# Minibinder substitutions against glutamate-ammonia-ligase adenylyltransferase

The target, from Pseudomonadota glutamate-ammonia-ligase adenylyltransferase: MPMPMPKLPKLAYWQWIVLVVILSLAADWILNRPDPRAREINAAIQAKASDRLNNYPYRFRAVRVNGDTAVLTTPRNVQVPAFRFIGVIHPEINVKNPNDPAFIAAETELGLVQSEVAAIAAAQPGIKLIQWELDKSWLASHGIEVQ

The starting minibinder: EPYLFYLTESQREFVRAVRGDPEARERFRRRFLRVAPRLSPSQRELFAKVLRGEADEAEIPRAMLRYEELPPELQ

Modelled complex:
């Protein structure tokens, strides 16, 4: 006696469109939901930041944790060197002269705050490495388009 | 030195060169000579300072910014 095969439910054409839309929205939500471990790192940054970091005109933050690696935002990378960012936050500085004392001081401060944020994040449980992700939205809002 | 625990091996090698490790400096010198035409003037000056042994520990945060701005294939 053969076992009856279950039939797949038939869906109207518009029901298939709705299903695809729902699945696409669910996939987008899953891929973009906030990482709770990143929230813990950001709470630690807020709790432990020095006055230098707290007063710095760019807010470094964790966006996700991949295994043992915390991903933090940064306003600079290989495509957007630090002098472009420094030129935005300190338009009075001659960023074209790498020996200008004001530029050296600004670059040093950027290095110190970025190192401090990384040290706070790396001290969190389960974190062994820091990766930097370019903050494209901050740059775009300040007139720097990045591909 | 808490900022060193999270660094990549390439970044740790750079810090060793800043600190005077002679083998790290020699490997860094060979790489610097190969890539120097692609470096900015400020990157060349900083890296040359490292090779001359004139960079100090206080400059590591600033120097790391310049190192991190290199294309990944040069790190």

The binder's helix 4 lies against the target's helix around E107 and loop around R76. Binder S42 meets target P98, and binder Y6 reaches target A118, A122 and I130. Below, positions up to 75 are the binder's, and higher numbers are the target's.

All structures and binding changes here are computed predictions, not observations. Each mutant is made from the current lead, initially the starting design.

## Mutant 1

S to G at position 42 (helix 3) joins R to G at 62 and L to M at 65 (helix 4). S42 touches P98, R62 salt-bridges E107, and L65 contacts R76, L110 and G111. Is predicted binding up, down or flat?

Result: Down. No reliable pose emerges. Glycine removes R62's charge pairing and may loosen both helices.

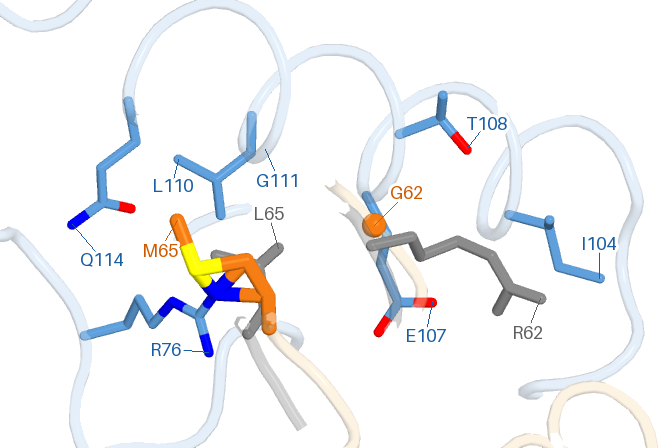
L65M and R62G near R76, E107 and L110, with old side chains gray, new ones orange and target residues blue. Dashes in these pictures mark polar contacts in a single prediction; some don't hold up in repeat predictions, and the text doesn't count them.

## Mutant 2

Y to I at loop position 6 accompanies L to Q at 65. Y6 rests on A118, A122 and I130, and L65 on R76, L110 and G111. Would ordering this give a better predicted binder?

Result: No, a far worse one. Its placement is uncertain, perhaps because nonpolar packing suffers at both spots.

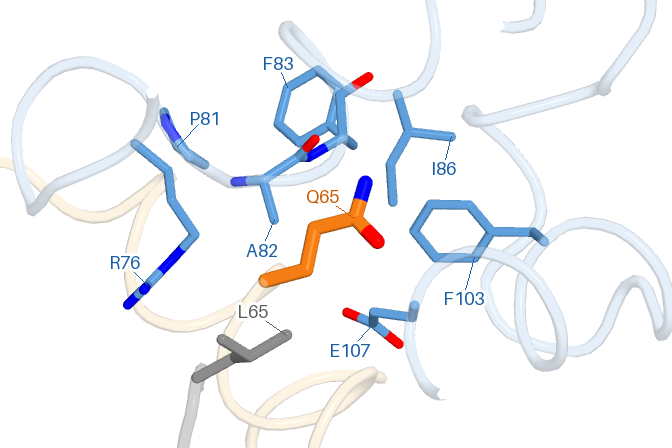
L65Q overlaid on the earlier pose, near R76, A82 and E107.

## Mutant 3

The substitutions are L to S at loop position 7, P to R at 41 (helix 3) and P to A at 61 (helix 4). L7 grazes L129, P41 has no stable partner, and P61 touches G111 and L112. Which is predicted to bind more tightly, mutant or lead?

Result: The mutant, by far, and it becomes the lead. In a shifted pose, S7 brushes I130, R41 reaches N99, and A61 keeps proline's partners. F5 gains Q114 and W132, and S40 gains P98. Removing prolines may steady the helices, though no substitution is tested alone.

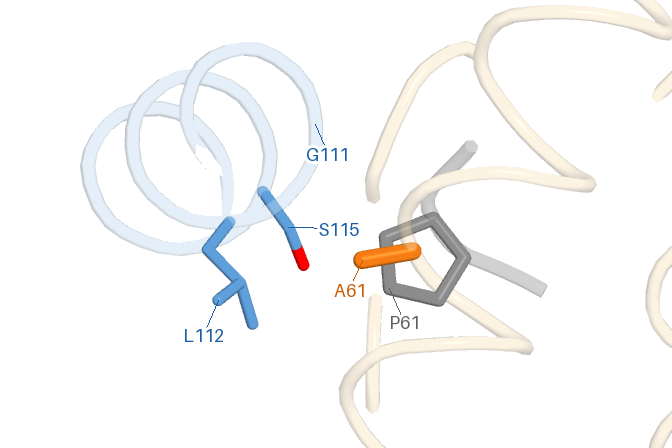
P61A beside G111, L112 and S115.

## Mutant 4

Helix 4 takes R to E at position 62, E to N at 68 and E to R at 69. R62 pairs with E107, and both glutamates with R76. Does predicted binding rise, fall or hold?

Result: It falls sharply, with no dependable pose. The reversals at 62 and 69 probably bring like charges together.

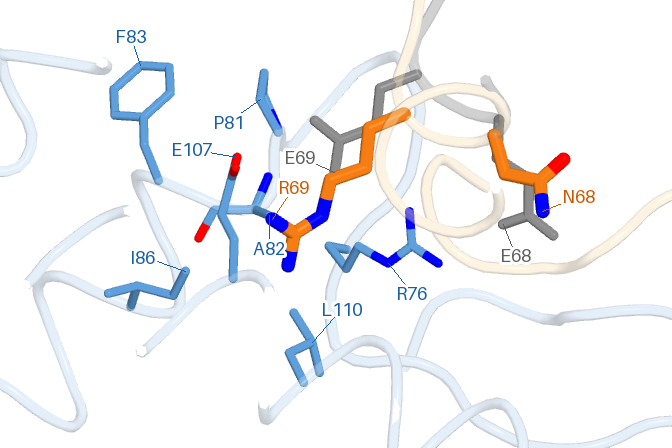
E69R and E68N overlaid on the earlier pose, near R76, P81 and A82.

## Mutant 5

S to A at loop position 40 joins E to G at 68 and E to P at 69. S40 touches P98, both glutamates pair with R76, and E69 hydrogen-bonds to A82's backbone. Would this be a better predicted binder to order?

Result: No, a much worse one, with no convincing pose. Neither glycine nor proline can form those salt bridges, and both may destabilize helix 4.

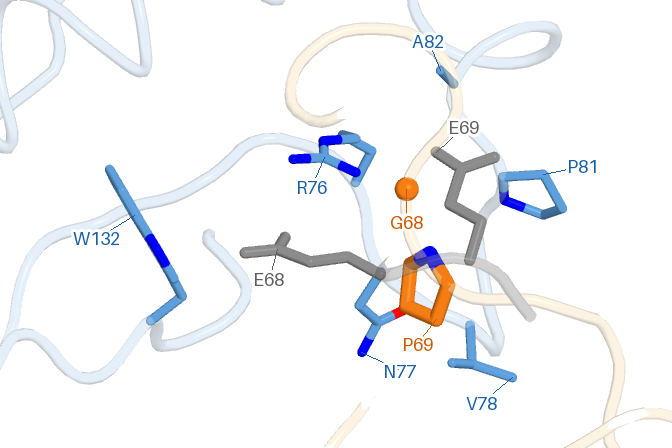
E69P and E68G overlaid on the earlier pose, near R76, P81 and A82.

## Mutant 6

L to R at position 65 accompanies E to Y at 68. L65 lies against R76 and L110, and E68 pairs with R76. Is mutant or lead expected to bind more tightly?

Result: Neither; they look equivalent, so the lead stays. In a different pose, R65 salt-bridges E107, while Y68 contacts R76, Q114 and W132 and hydrogen-bonds to S115. These interactions plausibly offset those lost.

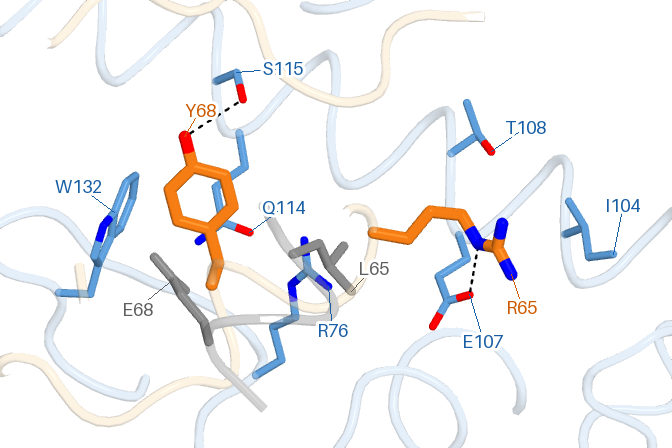
L65R and E68Y among R76, E107, S115 and W132.

## Mutant 7

R to P at position 41 joins E to D at 57 (helix 4) and L to M at 65. R41 touches N99, E57 skims L112, and L65 meets R76 and L110. Is predicted binding up, down or flat?

Result: Far down. D57 and M65 keep the old partners, M65 adding E107, but P41 loses N99. As the pose shifts, F5 leaves Q114 and W132, and S42 loses a hydrogen bond to P98's backbone. The restored proline may be responsible.

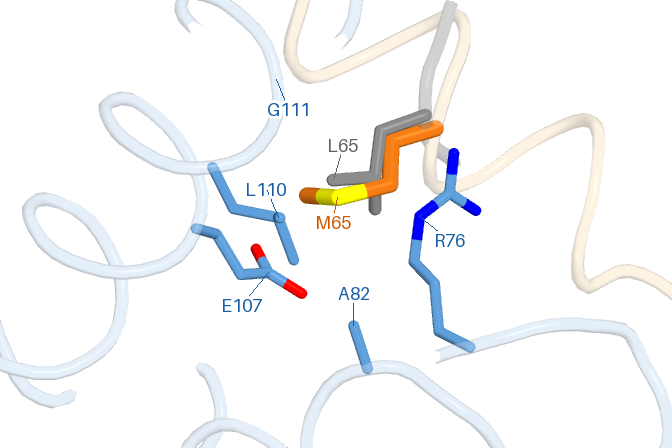
L65M beside R76, E107 and L110.

## Mutant 8

L to M at loop position 4 accompanies A to L at 58 (helix 4). L4 grazes S115, and A58 sits against L112. Would ordering this improve predicted binding?

Result: No, it is far worse and cannot be placed reliably. Leucine may be too bulky where alanine fits.

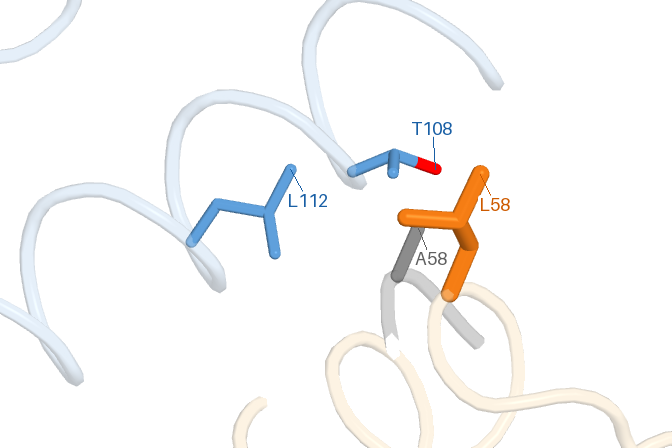
A58L beside T108 and L112.

## Mutant 9

F to Y at loop position 5 joins Q to D at 43 (helix 3). F5 contacts Q114 and W132, and Q43 brushes P98. Which has the tighter predicted binding, mutant or lead?

Result: The mutant, which becomes the lead. Y5 lies on A118, A119, A122 and I130, while D43 has no lasting contact. That nonpolar patch may suit a ring, although D43 could also contribute.

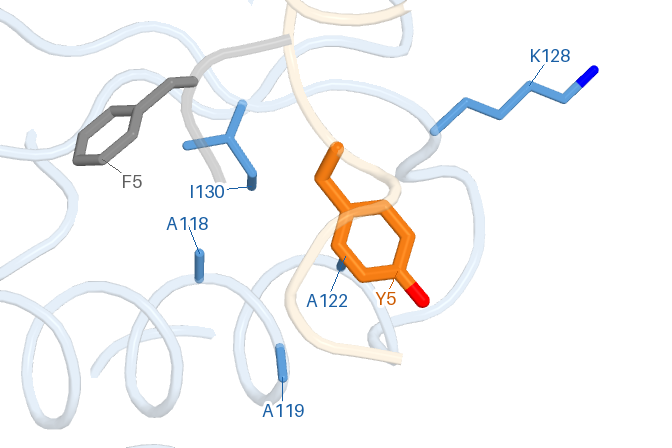
F5Y near A118, A122 and I130, with the old binder overlaid on the new pose.

## Mutant 10

P to L at loop position 2 accompanies A to V at 17 (helix 1). P2 skims S115, and A17 has no steady partner. Does predicted binding rise, fall or hold?

Result: It rises, and this becomes the lead. L2 settles against S115, while V17 still lacks a partner. Y3 gains A118 and A122, and Y5 trades A119, A122 and I130 for S115. Replacing proline may let the loop seat both rings.

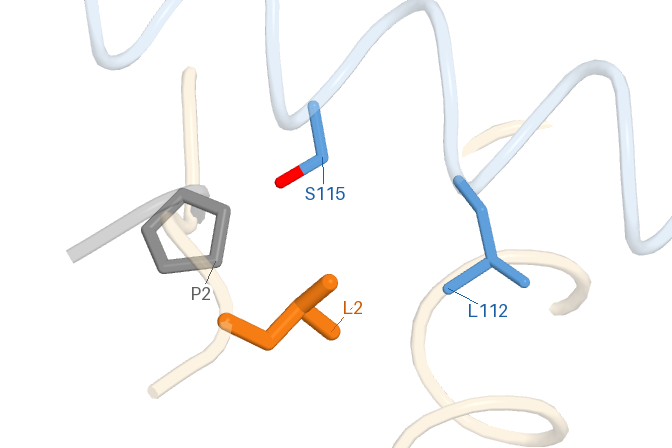
P2L near L112 and S115, with the old binder overlaid on the new pose.

## Mutant 11

L to P at position 2 joins Y to F at 5. L2 touches S115, and Y5 contacts S115, A118 and W132. Would this be a better predicted binder to order?

Result: No, a worse one. P2 keeps S115, and F5 moves to A119, A122 and I130, making a backbone hydrogen bond with I130. Y3 loses A118, A119 and its hydrogen bond to S115, which likely outweighs that gain.

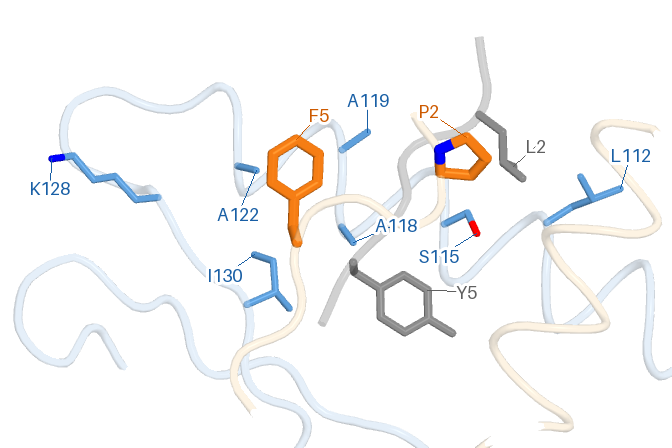
Y5F and L2P near S115, A122 and I130.

## Mutant 12

The substitutions are S to E at position 40, L to Q at 65 and E to K at 68. S40 touches P98, L65 meets R76 and L110, and E68 pairs with R76. Is mutant or lead predicted to bind more tightly?

Result: The lead, by a wide margin. The mutant finds no trustworthy pose, possibly in part because K68 repels R76.

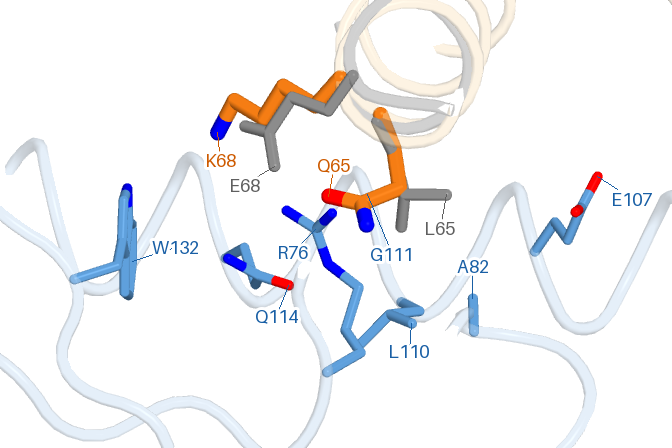
L65Q and E68K overlaid on the earlier pose, near R76 and L110.

## Mutant 13

Y to H at position 5 accompanies S to L at 7. Y5 contacts S115, A118 and W132, and S7 touches Q131. Is predicted binding up, down or flat?

Result: Down. The pose shifts, H5 only grazes I130, and L7 has no stable partner. Y3 again loses S115, A118 and A119, suggesting that the loop's residues position one another.

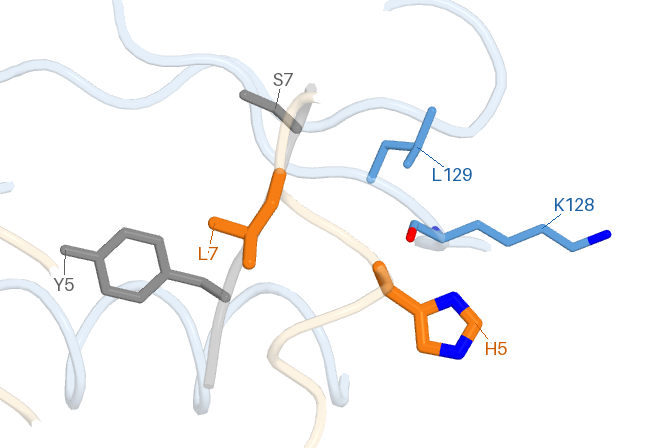
Y5H and S7L near K128 and L129, with the old binder overlaid on the new pose.

## Mutant 14

Y to E at loop position 3 joins Y to Q at 5. Y3 covers A118, A119 and A122, and Y5 meets S115, A118 and W132. Would ordering this give a better predicted binder?

Result: No, a worse one. In a shifted pose, E3 disengages and Q5 makes just a backbone hydrogen bond with I130. Y6 leaves L129, and S7 leaves Q131. Flexible polar side chains probably cover the alanines poorly.

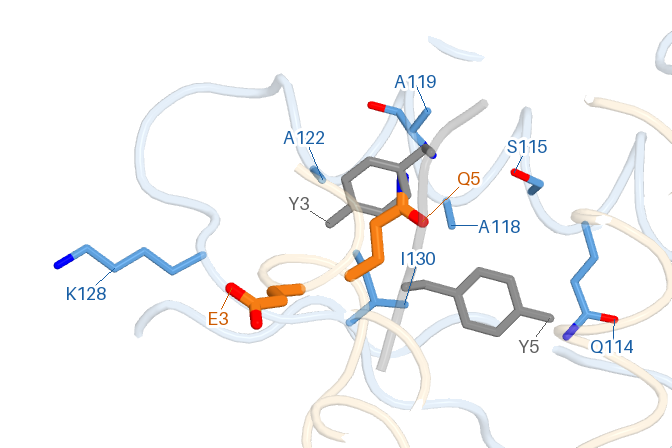
Y5Q and Y3E near S115, A118, A122 and I130.

## Mutant 15

Helix 4 takes A to N at position 61, L to Q at 65 and E to L at 68. A61 touches G111 and L112, L65 meets R76 and L110, and E68 pairs with R76. Which is expected to bind more tightly, mutant or lead?

Result: The lead, by far. The mutant's pose is unresolved. Asparagine may crowd G111, and leucine cannot salt-bridge R76.

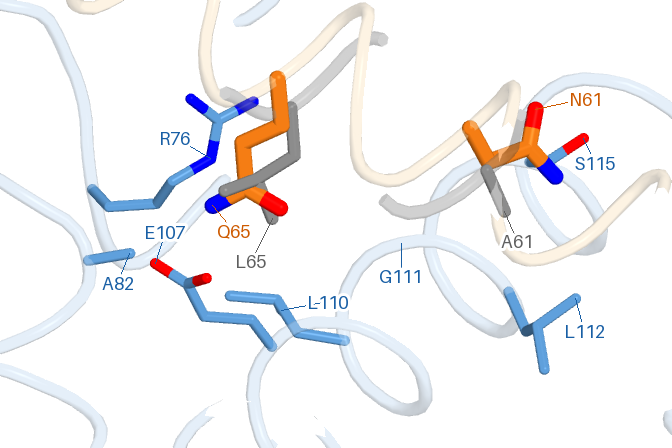
L65Q and A61N overlaid on the earlier pose, near L110, G111 and L112.

## Mutant 16

S to G at position 40 joins R to I at 62 and R to L at 66 (helix 4). S40 touches P98, and both arginines pair with E107. Does predicted binding rise, fall or hold?

Result: It falls steeply, with no reliable pose. E107 loses both positive partners, a likely cause.

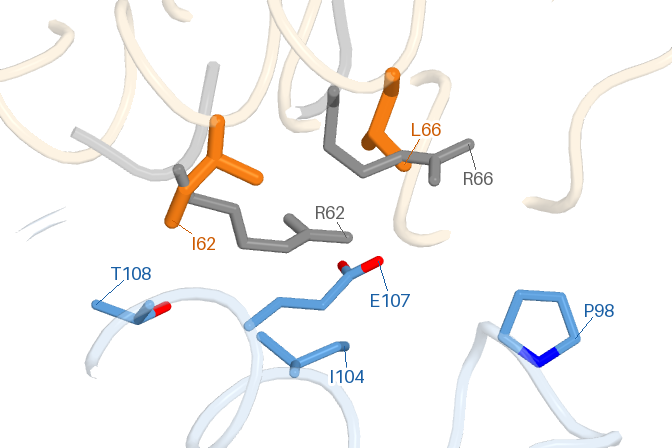
R62I and R66L overlaid on the earlier pose, near I104, E107 and T108.

## Mutant 17

Y to L at position 5 accompanies R to N at 41. Y5 contacts S115, A118 and W132, and R41 touches N99. Would ordering this improve predicted binding?

Result: No, it is worse. L5 rests on A122, N41 merely brushes N99, and Y3 loses all its alanine partners. Leucine may displace Y3, while asparagine has less reach than arginine.

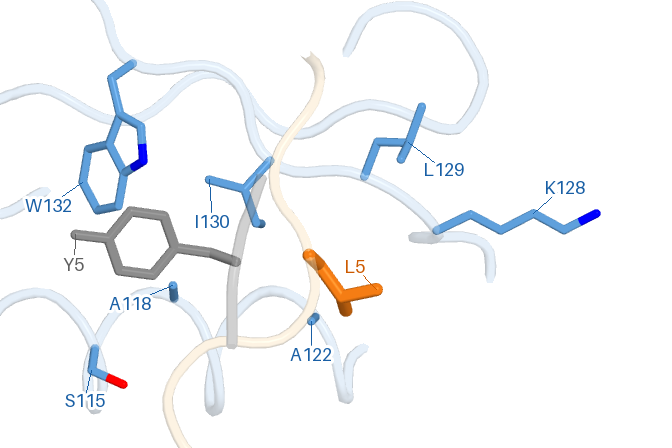
Y5L near A118, A122 and W132.

## What this target wants

The best design is mutant 10, which also carries the substitutions of mutants 3 and 9. It has a confidently modelled interface and far better predicted binding than the start.

Its sequence: ELYLYYSTESQREFVRVVRGDPEARERFRRRFLRVAPRLSRSDRELFAKVLRGEADEAEIARAMLRYEELPPELQ

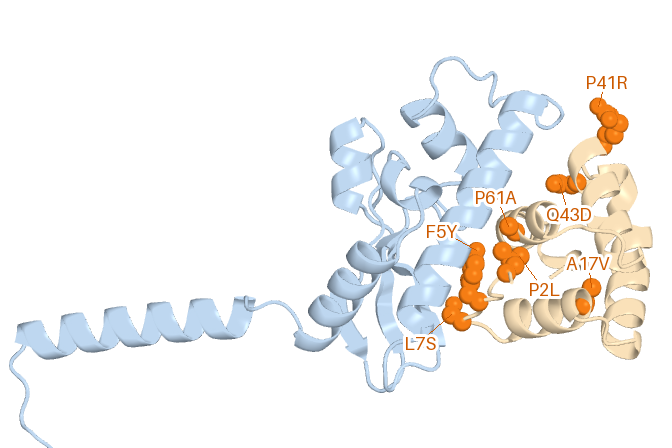
The final complex, target pale blue and binder pale orange, with side chains that differ from the start as orange spheres.

Because substitutions come in groups, preferences at single positions are inferences. On helix 4, the predictions favor complementary charges: R62 and R66 against target E107, E68 against R76, and E69 bonding to A82's backbone. Small alanines at 58 and 61 suit the surface around G111 and L112. Leucine at 65 fits against R76 and L110, though R65 with Y68 is a comparable alternative.

In the N-terminal loop, the predictions favor L2 against S115, Y3 over the target's alanines and Y5 beside W132, with Y6 and S7 along the strand at L129 and Q131. S40, R41 and S42 hold the P98–N99 loop.

They disfavor reversing or stripping helix 4's charges, enlarging 58 or 61, glutamine at 65, proline at 2, 41 or 69, and replacing the tyrosines at 3 and 5.